# Substitutions in a minibinder against sarcosine oxidase subunit gamma

Target, sarcosine oxidase subunit gamma from a Paracoccaceae bacterium: MGYDVKIERNLLHALFDLKGSFKDLNSYMKEHIASLPEEPNSYVAHGTWKILYLGINHWILLAPIEEERDLLELLKPENCPDSISIVLISDTLKFFRINGVNANDIMSIASPLNLNTDAFTDNNATFSEVFGLKALIMRDGDGYQFGIDQSFGDMISDYLDLTIAT

Starting design, a 78-residue minibinder: SKNPGVSLFEIARFLVEEMGITQSDFSENGANLSDEELEEIARRAREHFDLDYLTKDKLKVAKSLDEMVESIMEEVRR

Computed backbone of the complex, before any changes:
């Protein structure tokens, strides 16, 4: 056996892509859900929901898939002002969770990003790469989650198997 | 496969929205649902996704929503 890790491979998240100026987007989000985080490359949790600040004018709301319908009704994306964009994107990403004593070792092989706890701290989230593919990477307790384009899910799963077996 | 367009998300939405399944319906011992409830889920899934065979026993062993979704997807793919 190579690495001591636990990998969960088909995490089903509700995802909403949130774009707009902080002023306009936050004003809307406060009235419907919760305030946006202001620290770049971080997330805040609101119960089971997480709001990730990933780039200029760009946030993602992440939640368990069973809350997707309720969140659609709360956010009412079809009613948002023209100055912002709220789009359901759940089906576009496949998420993996990596936990265990060797979780950082696996992520260090897979990603060029320095993911040590001193550099990638609690509640950090960012776009980077996993096995050379664009990935949303976030801290998840003592471990990690990352999301990849659905079309590469099987390939990434295979690369993880090979990495663990090394 | 007979149903190449079905996704894990479509199956999850079916379970949550049509059948009312939540994470609290699962434990380490499998689904905390009656045989009657599991039979209805299996029957409705077969109709909804045009499946040949899906049994309540396949669903009963699932320890999470994600596992039940995977079990149905296995039947979709075969």
């Amino acid at each position: 056996m190579g690495y001591d890790v636990k990998i969960e491979r088909n995490l089903l998240h509700a995802l909403f892509d949130l774009k707009g100026s902080f002023k306009d987007l936050n004003s809307y989000m406060k009235e419907h859900i919760a305030s946006l985080p202001e620290e770049p490359n971080s997330y805040v949790a609101h119960g089971t929901w997480k709001i990730l600040y990933l780039g200029i004018n760009h946030w993602i709301l992440l939640a368990p898939i069973e809350e997707e319908r309720d969140l659609l009704e709360l956010l009412k994306p079809e009613n948002c002002p023209d100055s912002i964009s709220i789009v359901l994107i759940s089906d576009t990403l496949k998420f993996f969770r990596i936990n265990g004593v060797n979780a950082n070792d696996i992520m260090s092989i897979a990603s060029p990003l320095n993911l040590n706890t001193d550099a990638f701290t609690d509640n950090n989230a960012t776009f980077s790469e996993v096995f050379g593919l664009k990935a949303l990477i976030m801290r998840d307790g003592d471990g990690y989650q990352f999301g990849i384009d659905q079309s590469f899910g099987d390939m990434i799963s295979d690369y993880l198997d090979l990495t663990i077996a090394t | 496969s007979k149903n190449p367009g079905v996704s894990l998300f479509e199956i999850a939405r079916f379970l949550v929205e049509e059948m009312g399944i939540t994470q609290s319906d699962f434990s380490e011992n499998g689904a905390n649902l009656s045989d009657e409830e599991l039979e209805e889920i299996a029957r409705r899934a077969r109709e909804h996704f045009d499946l040949d065979y899906l049994t309540k026993d396949k669903l009963k062993v699932a320890k999470s929503l994600d596992e039940m979704v995977e079990s149905i997807m296995e039947e979709v793919r075969r």

The target site combined a loop (Asn10, Leu11, Leu12), helical residues (Ile65, Glu66, Glu68, Arg69, Ser90, Asp91) and strand residues (Arg9, His13, Leu93). The binder met it with helices 1 and 4. At the start, binder Phe9 packed against target Leu12, Ile65, Ser90 and Asp91, while binder Arg13 formed salt bridges with target Glu68 and Asp91.

All structures and binding outcomes here came from computation, and none was measured. Each design was built on and compared with the incumbent, the best design so far.

## Design 1: D66Q

D66Q, in helix 4, was predicted to be beneficial. Asp66 had only grazed the target loop, whereas Gln66 hydrogen-bonded to the backbone of target Asn10 and packed on target Leu12. The longer, neutral amide probably suited that backbone better, outweighing the loss of binder Glu70's hydrogen bond to Asn10. This design became the incumbent.

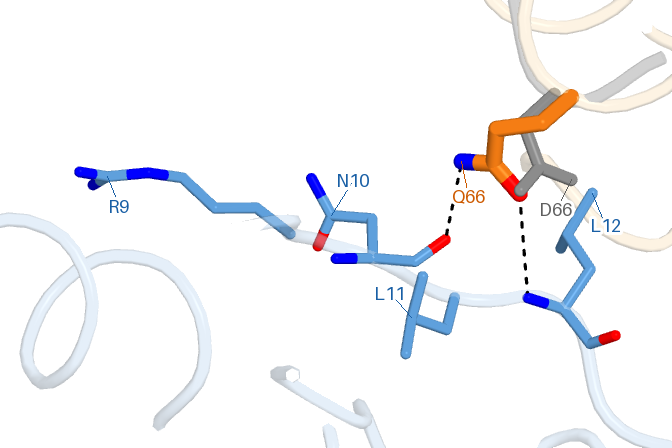
D66Q beside target Arg9, Asn10, Leu11 and Leu12, with the old side chain gray, the new one orange and target residues blue. These views use one predicted model apiece and draw its polar contacts as dashes; the description keeps to bonds found in a majority of the models.

## Design 2: L8S and F9A

Together, L8S and F9A in helix 1 were predicted to be strongly deleterious. Position 8 traded target Asn10 for Leu12, and Ala9 kept only Asp91 of the ring's four target partners. Binder Ser7 gained a hydrogen bond to Asp91, but Gln66 lost its own to Asn10. Reduced hydrophobic packing was a plausible cause.

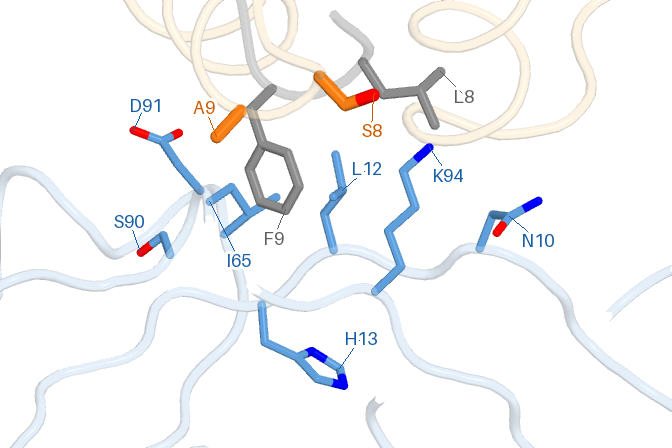
L8S and F9A near target Asn10, Leu12, Ile65, Ser90 and Asp91.

## Design 3: L8M and L51I

The pairing of L8M and L51I was predicted to be beneficial. Leu8 had packed on target Asn10, and the longer, flexible Met8 also reached target Leu12. Loop position 51 had no steady target contact either way. Elsewhere, binder Glu17 gained packing on target Arg69, and binder Gln23 on target Glu66. Neither substitution was isolated, and both entered the incumbent.

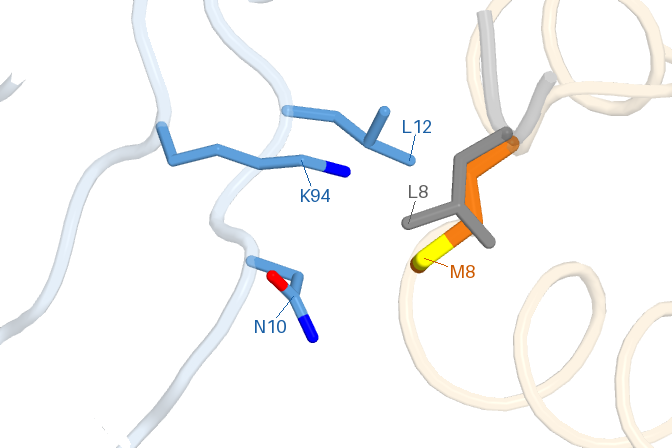
L8M with target Asn10, Leu12 and Lys94.

## Design 4: F9R, E17H, Q66N and E70Y

Combining F9R, E17H, Q66N and E70Y was predicted to be severely deleterious. No reliable binding pose emerged. Binder Glu70 had only brushed target Arg9, but Gln66 had by now bonded to the backbones of both target Asn10 and Leu12. Shortening that amide, or putting a charge in Phe9's partly hydrophobic seat, could have been responsible.

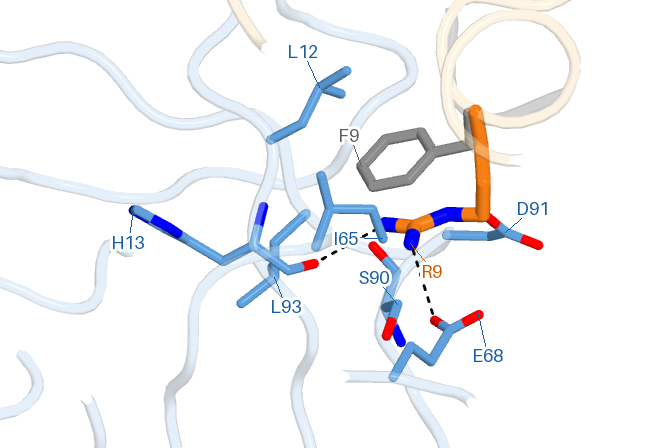
F9R among target Leu12, Ile65, Glu68, Ser90 and Asp91.

## Design 5: S7D and R13Q

S7D with R13Q was predicted to be highly deleterious, leaving the binder's placement uncertain. Glutamine could not replace Arg13's salt bridges to target Glu68 and Asp91, and Asp7 added an acid where serine had skimmed Asp91. Both changes probably matched this acidic patch poorly.

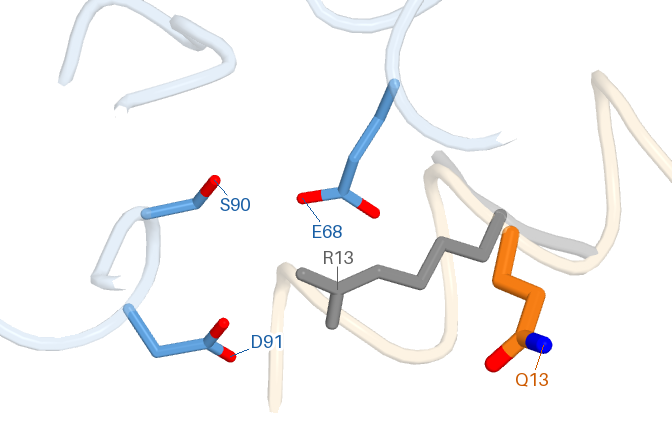
R13Q, overlaid on the incumbent's pose, with target Glu68, Ser90 and Asp91.

## Design 6: E17V and L65A

A strongly deleterious effect was predicted for E17V plus L65A. The complex could not be modelled with confidence. Binder Glu17 had packed on target Arg69, albeit near the like-charged Glu68, and binder Leu65 on target Glu66. The shorter side chains may have surrendered both contacts.

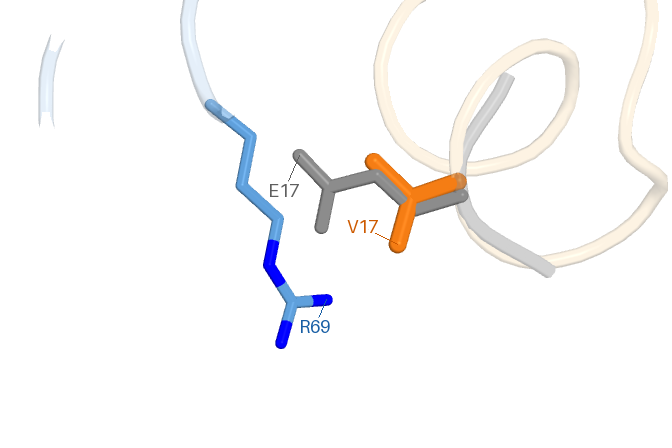
E17V, overlaid on the incumbent's pose, with target Arg69.

## Design 7: V16Q and Q66F

V16Q and Q66F were jointly predicted to be very deleterious, with no dependable pose. Binder Val16 had packed on target Glu66, and glutamine was longer and polar. Phenylalanine's ring could not reproduce Gln66's hydrogen bonds to the target loop, which may have contributed.

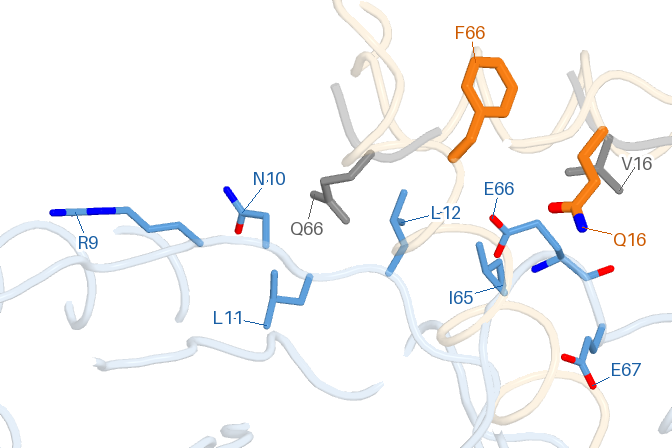
V16Q and Q66F, overlaid on the incumbent's pose, with target Asn10, Leu12, Ile65 and Glu66.

## Design 8: S7E, M8F, F9M and E70R

The set S7E, M8F, F9M and E70R was predicted to be severely deleterious. Its docking was unresolved. It reshaped both binder side chains at 8 and 9 that had packed on target Leu12. It also put an acid near target Asp91 and a positive charge near target Arg9, so poor fit and repulsion were both possible.

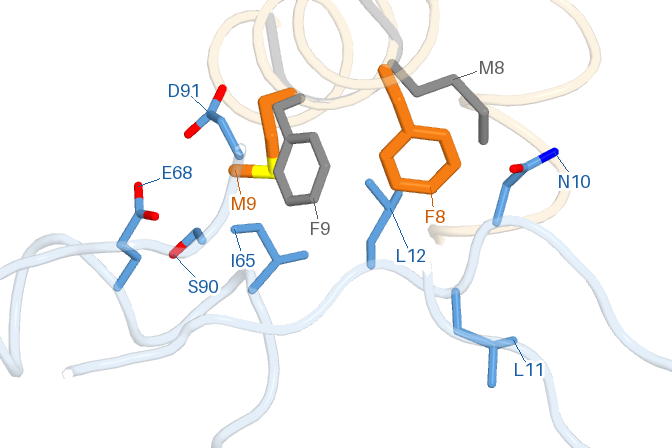
M8F and F9M, overlaid on the incumbent's pose, with target Asn10, Leu12, Ile65 and Asp91.

## Design 9: V6I

V6I was predicted to be neutral. Neither valine nor isoleucine at this loop position made steady contact with the target, and the incumbent stayed.

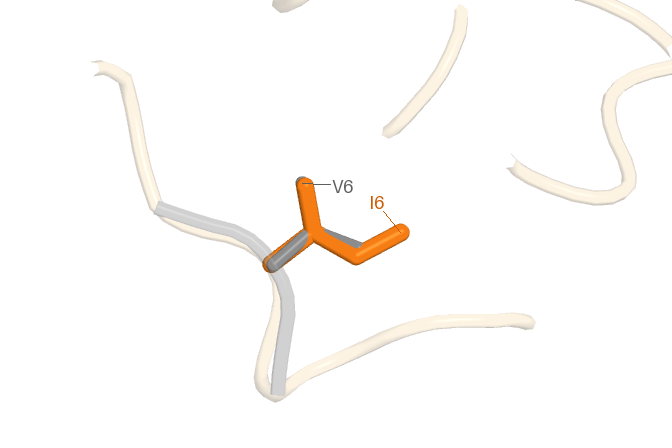
V6I, with no target residue close enough to draw.

## Design 10: S7N, A12L, V16Y and Q23H

For S7N, A12L, V16Y and Q23H together, the prediction was strongly deleterious. No convincing pose was found. Binder Ala12 had rested on target Ile65, and binder Val16 and Gln23 on target Glu66. Larger side chains at 12 and 16 may have crowded helix 1 off that surface.

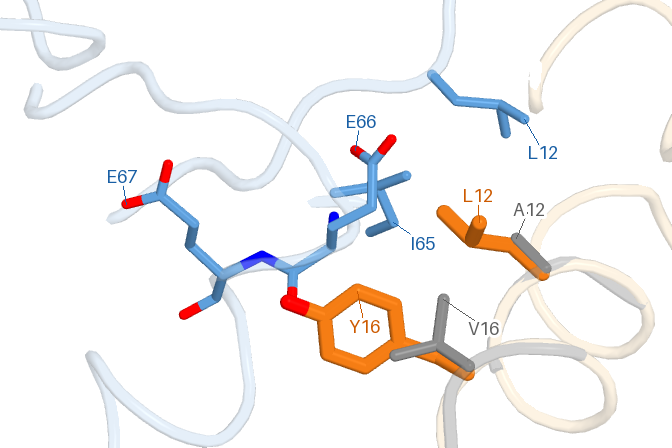
A12L and V16Y, overlaid on the incumbent's pose, with target Leu12, Ile65 and Glu66.

## Design 11: E17A and Q23E

E17A with Q23E was predicted to be deleterious. Packing faded to slight contact both between binder position 17 and target Arg69 and between position 23 and target Glu66. Alanine probably lacked the reach, and Glu23 may have been repelled by the target's acid.

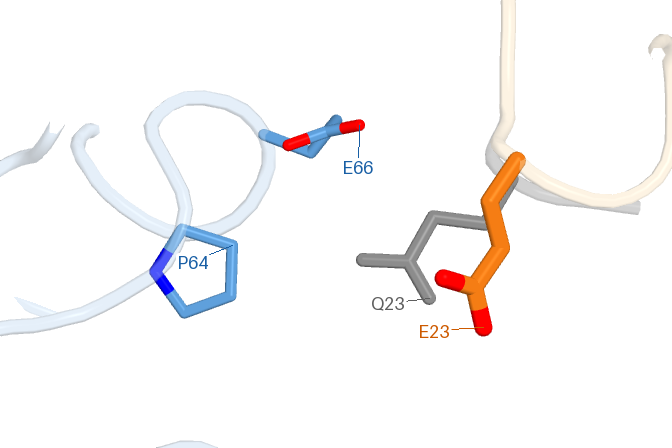
Q23E with target Pro64 and Glu66.

## Design 12: R13V and Q66E

R13V and Q66E in combination were predicted to be highly deleterious. The binder had no trustworthy placement. Valine removed the charge that had paired with target Glu68 and Asp91, while glutamate lacked the amide hydrogens Gln66 could offer the target backbone. Either loss could have mattered.

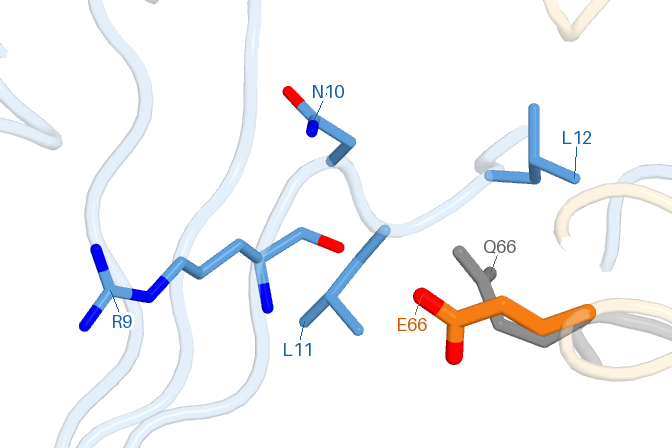
Q66E, overlaid on the incumbent's pose, with target Arg9, Asn10, Leu11 and Leu12.

## Design 13: H48R

A neutral effect was predicted for H48R in helix 2. The position had no lasting target contact before or after, and the substitution was not kept.

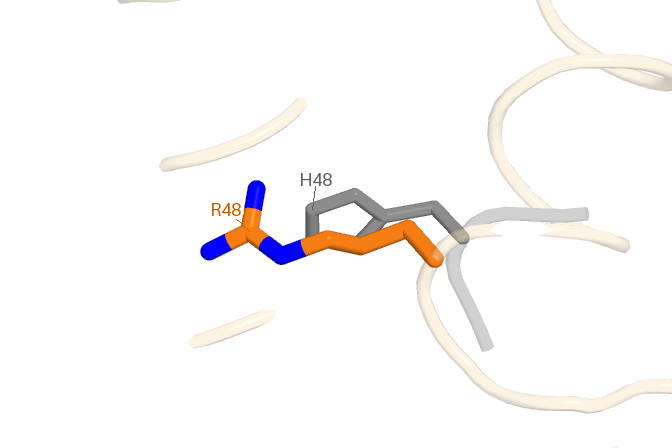
H48R, with no target residue near enough to show.

## Design 14: Q23H and L65H

Q23H plus L65H was predicted to be strongly deleterious and yielded no reliable pose. Both original binder residues had packed on target Glu66. Rigid, polar rings may have fitted there less well than the flexible glutamine and nonpolar leucine.

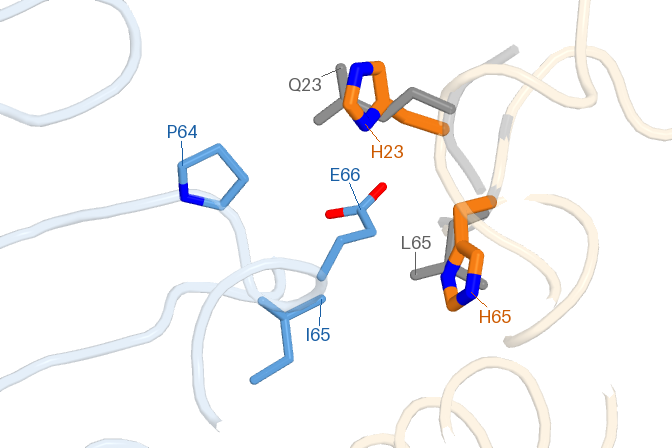
Q23H and L65H, overlaid on the incumbent's pose, with target Pro64, Ile65 and Glu66.

## Design 15: S7T, Q23S, S24K and D57E

Taken together, S7T, Q23S, S24K and D57E were predicted to be beneficial. Thr7 lost serine's faint contact with target Asp91, and Ser23 only grazed target Glu66, where glutamine had packed. Binder positions 24 (loop) and 57 (helix 3) still had no steady target partner. The contacts did not explain the gain. All four were carried into the incumbent.

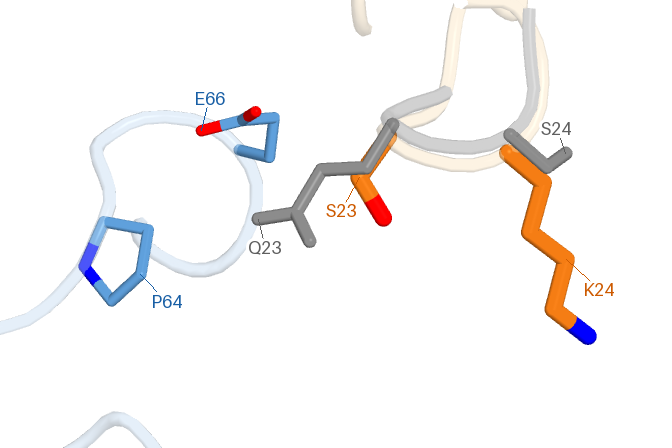
Q23S and S24K with target Pro64 and Glu66.

## Design 16: F9Y and Q66E

F9Y with Q66E was predicted to be deleterious. Tyr9 kept the ring's packing and added hydrogen bonds to the backbones of target His13 and Ser90, and binder Ser23 bonded to target Glu66. However, binder Glu66 kept its backbone bond to target Leu12 but not to Asn10. Binder Met8, Ala12 and Leu65 also lost packing on target Leu12, Ile65 and Glu66, respectively. The new bonds apparently did not compensate.

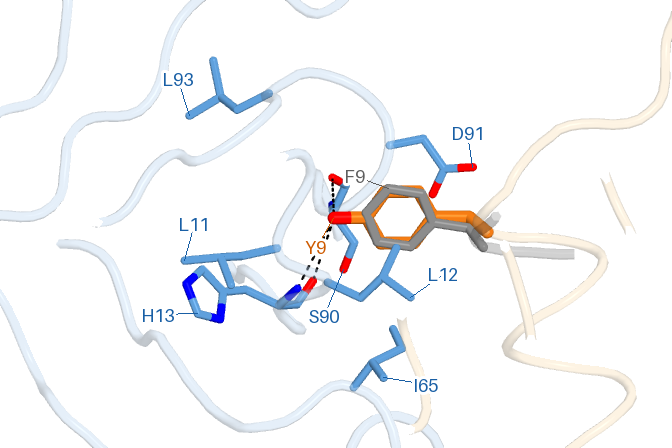
F9Y among target Leu12, His13, Ile65, Ser90 and Asp91.

## Design 17: Q66L

On its own, Q66L was predicted to be deleterious. Leu66 packed on target Asn10 and Leu12 but made neither of glutamine's backbone hydrogen bonds, and binder Met8 lost contact with Leu12. This suggested that packing alone could not replace the amide.

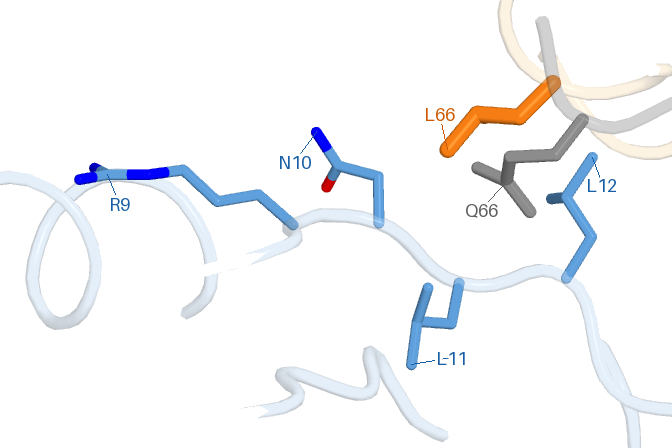
Q66L with target Arg9, Asn10, Leu11 and Leu12.

## The final design

Design 15 was the best overall, carrying S7T, L8M, Q23S, S24K, L51I, D57E and D66Q. It was predicted to be far better than the start, with a confidently modelled interface.

Final sequence: SKNPGVTMFEIARFLVEEMGITSKDFSENGANLSDEELEEIARRAREHFDIDYLTKEKLKVAKSLQEMVESIMEEVRR

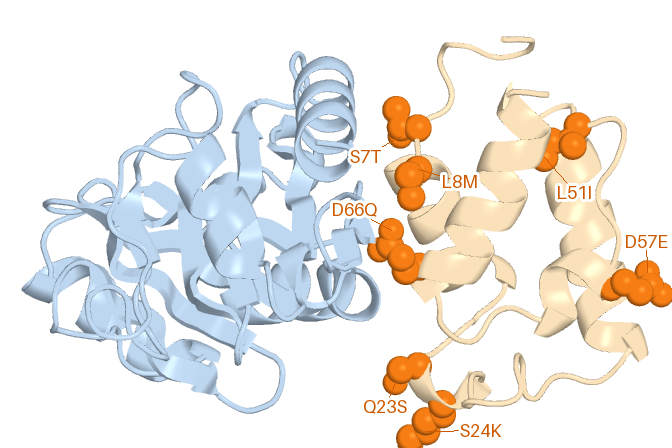
The final complex, with the target pale blue, the binder pale orange and side chains differing from the start as orange spheres.

## What the target wants

The predictions favored covering target Leu12 with binder Met8, Phe9 and Val69, with the Phe9 ring also reaching target Ile65, Ser90 and Asp91. They favored glutamine at binder position 66, bonding to the target's Asn10 and Leu12 backbone. This was the clearest preference, since it beat both aspartate and leucine in single substitutions.

The favored designs also kept a positive Arg13 between target Glu68 and Asp91, a small Ala12 on target Ile65, nonpolar Val16 and Leu65 on target Glu66, and Glu17 against target Arg69.

The predictions argued against replacing Phe9 or Arg13, enlarging positions 12 and 16, shortening 17 and 65, or placing acids at 7, 23 or 66. Most of these warnings came from combined substitutions, so individual blame remained uncertain.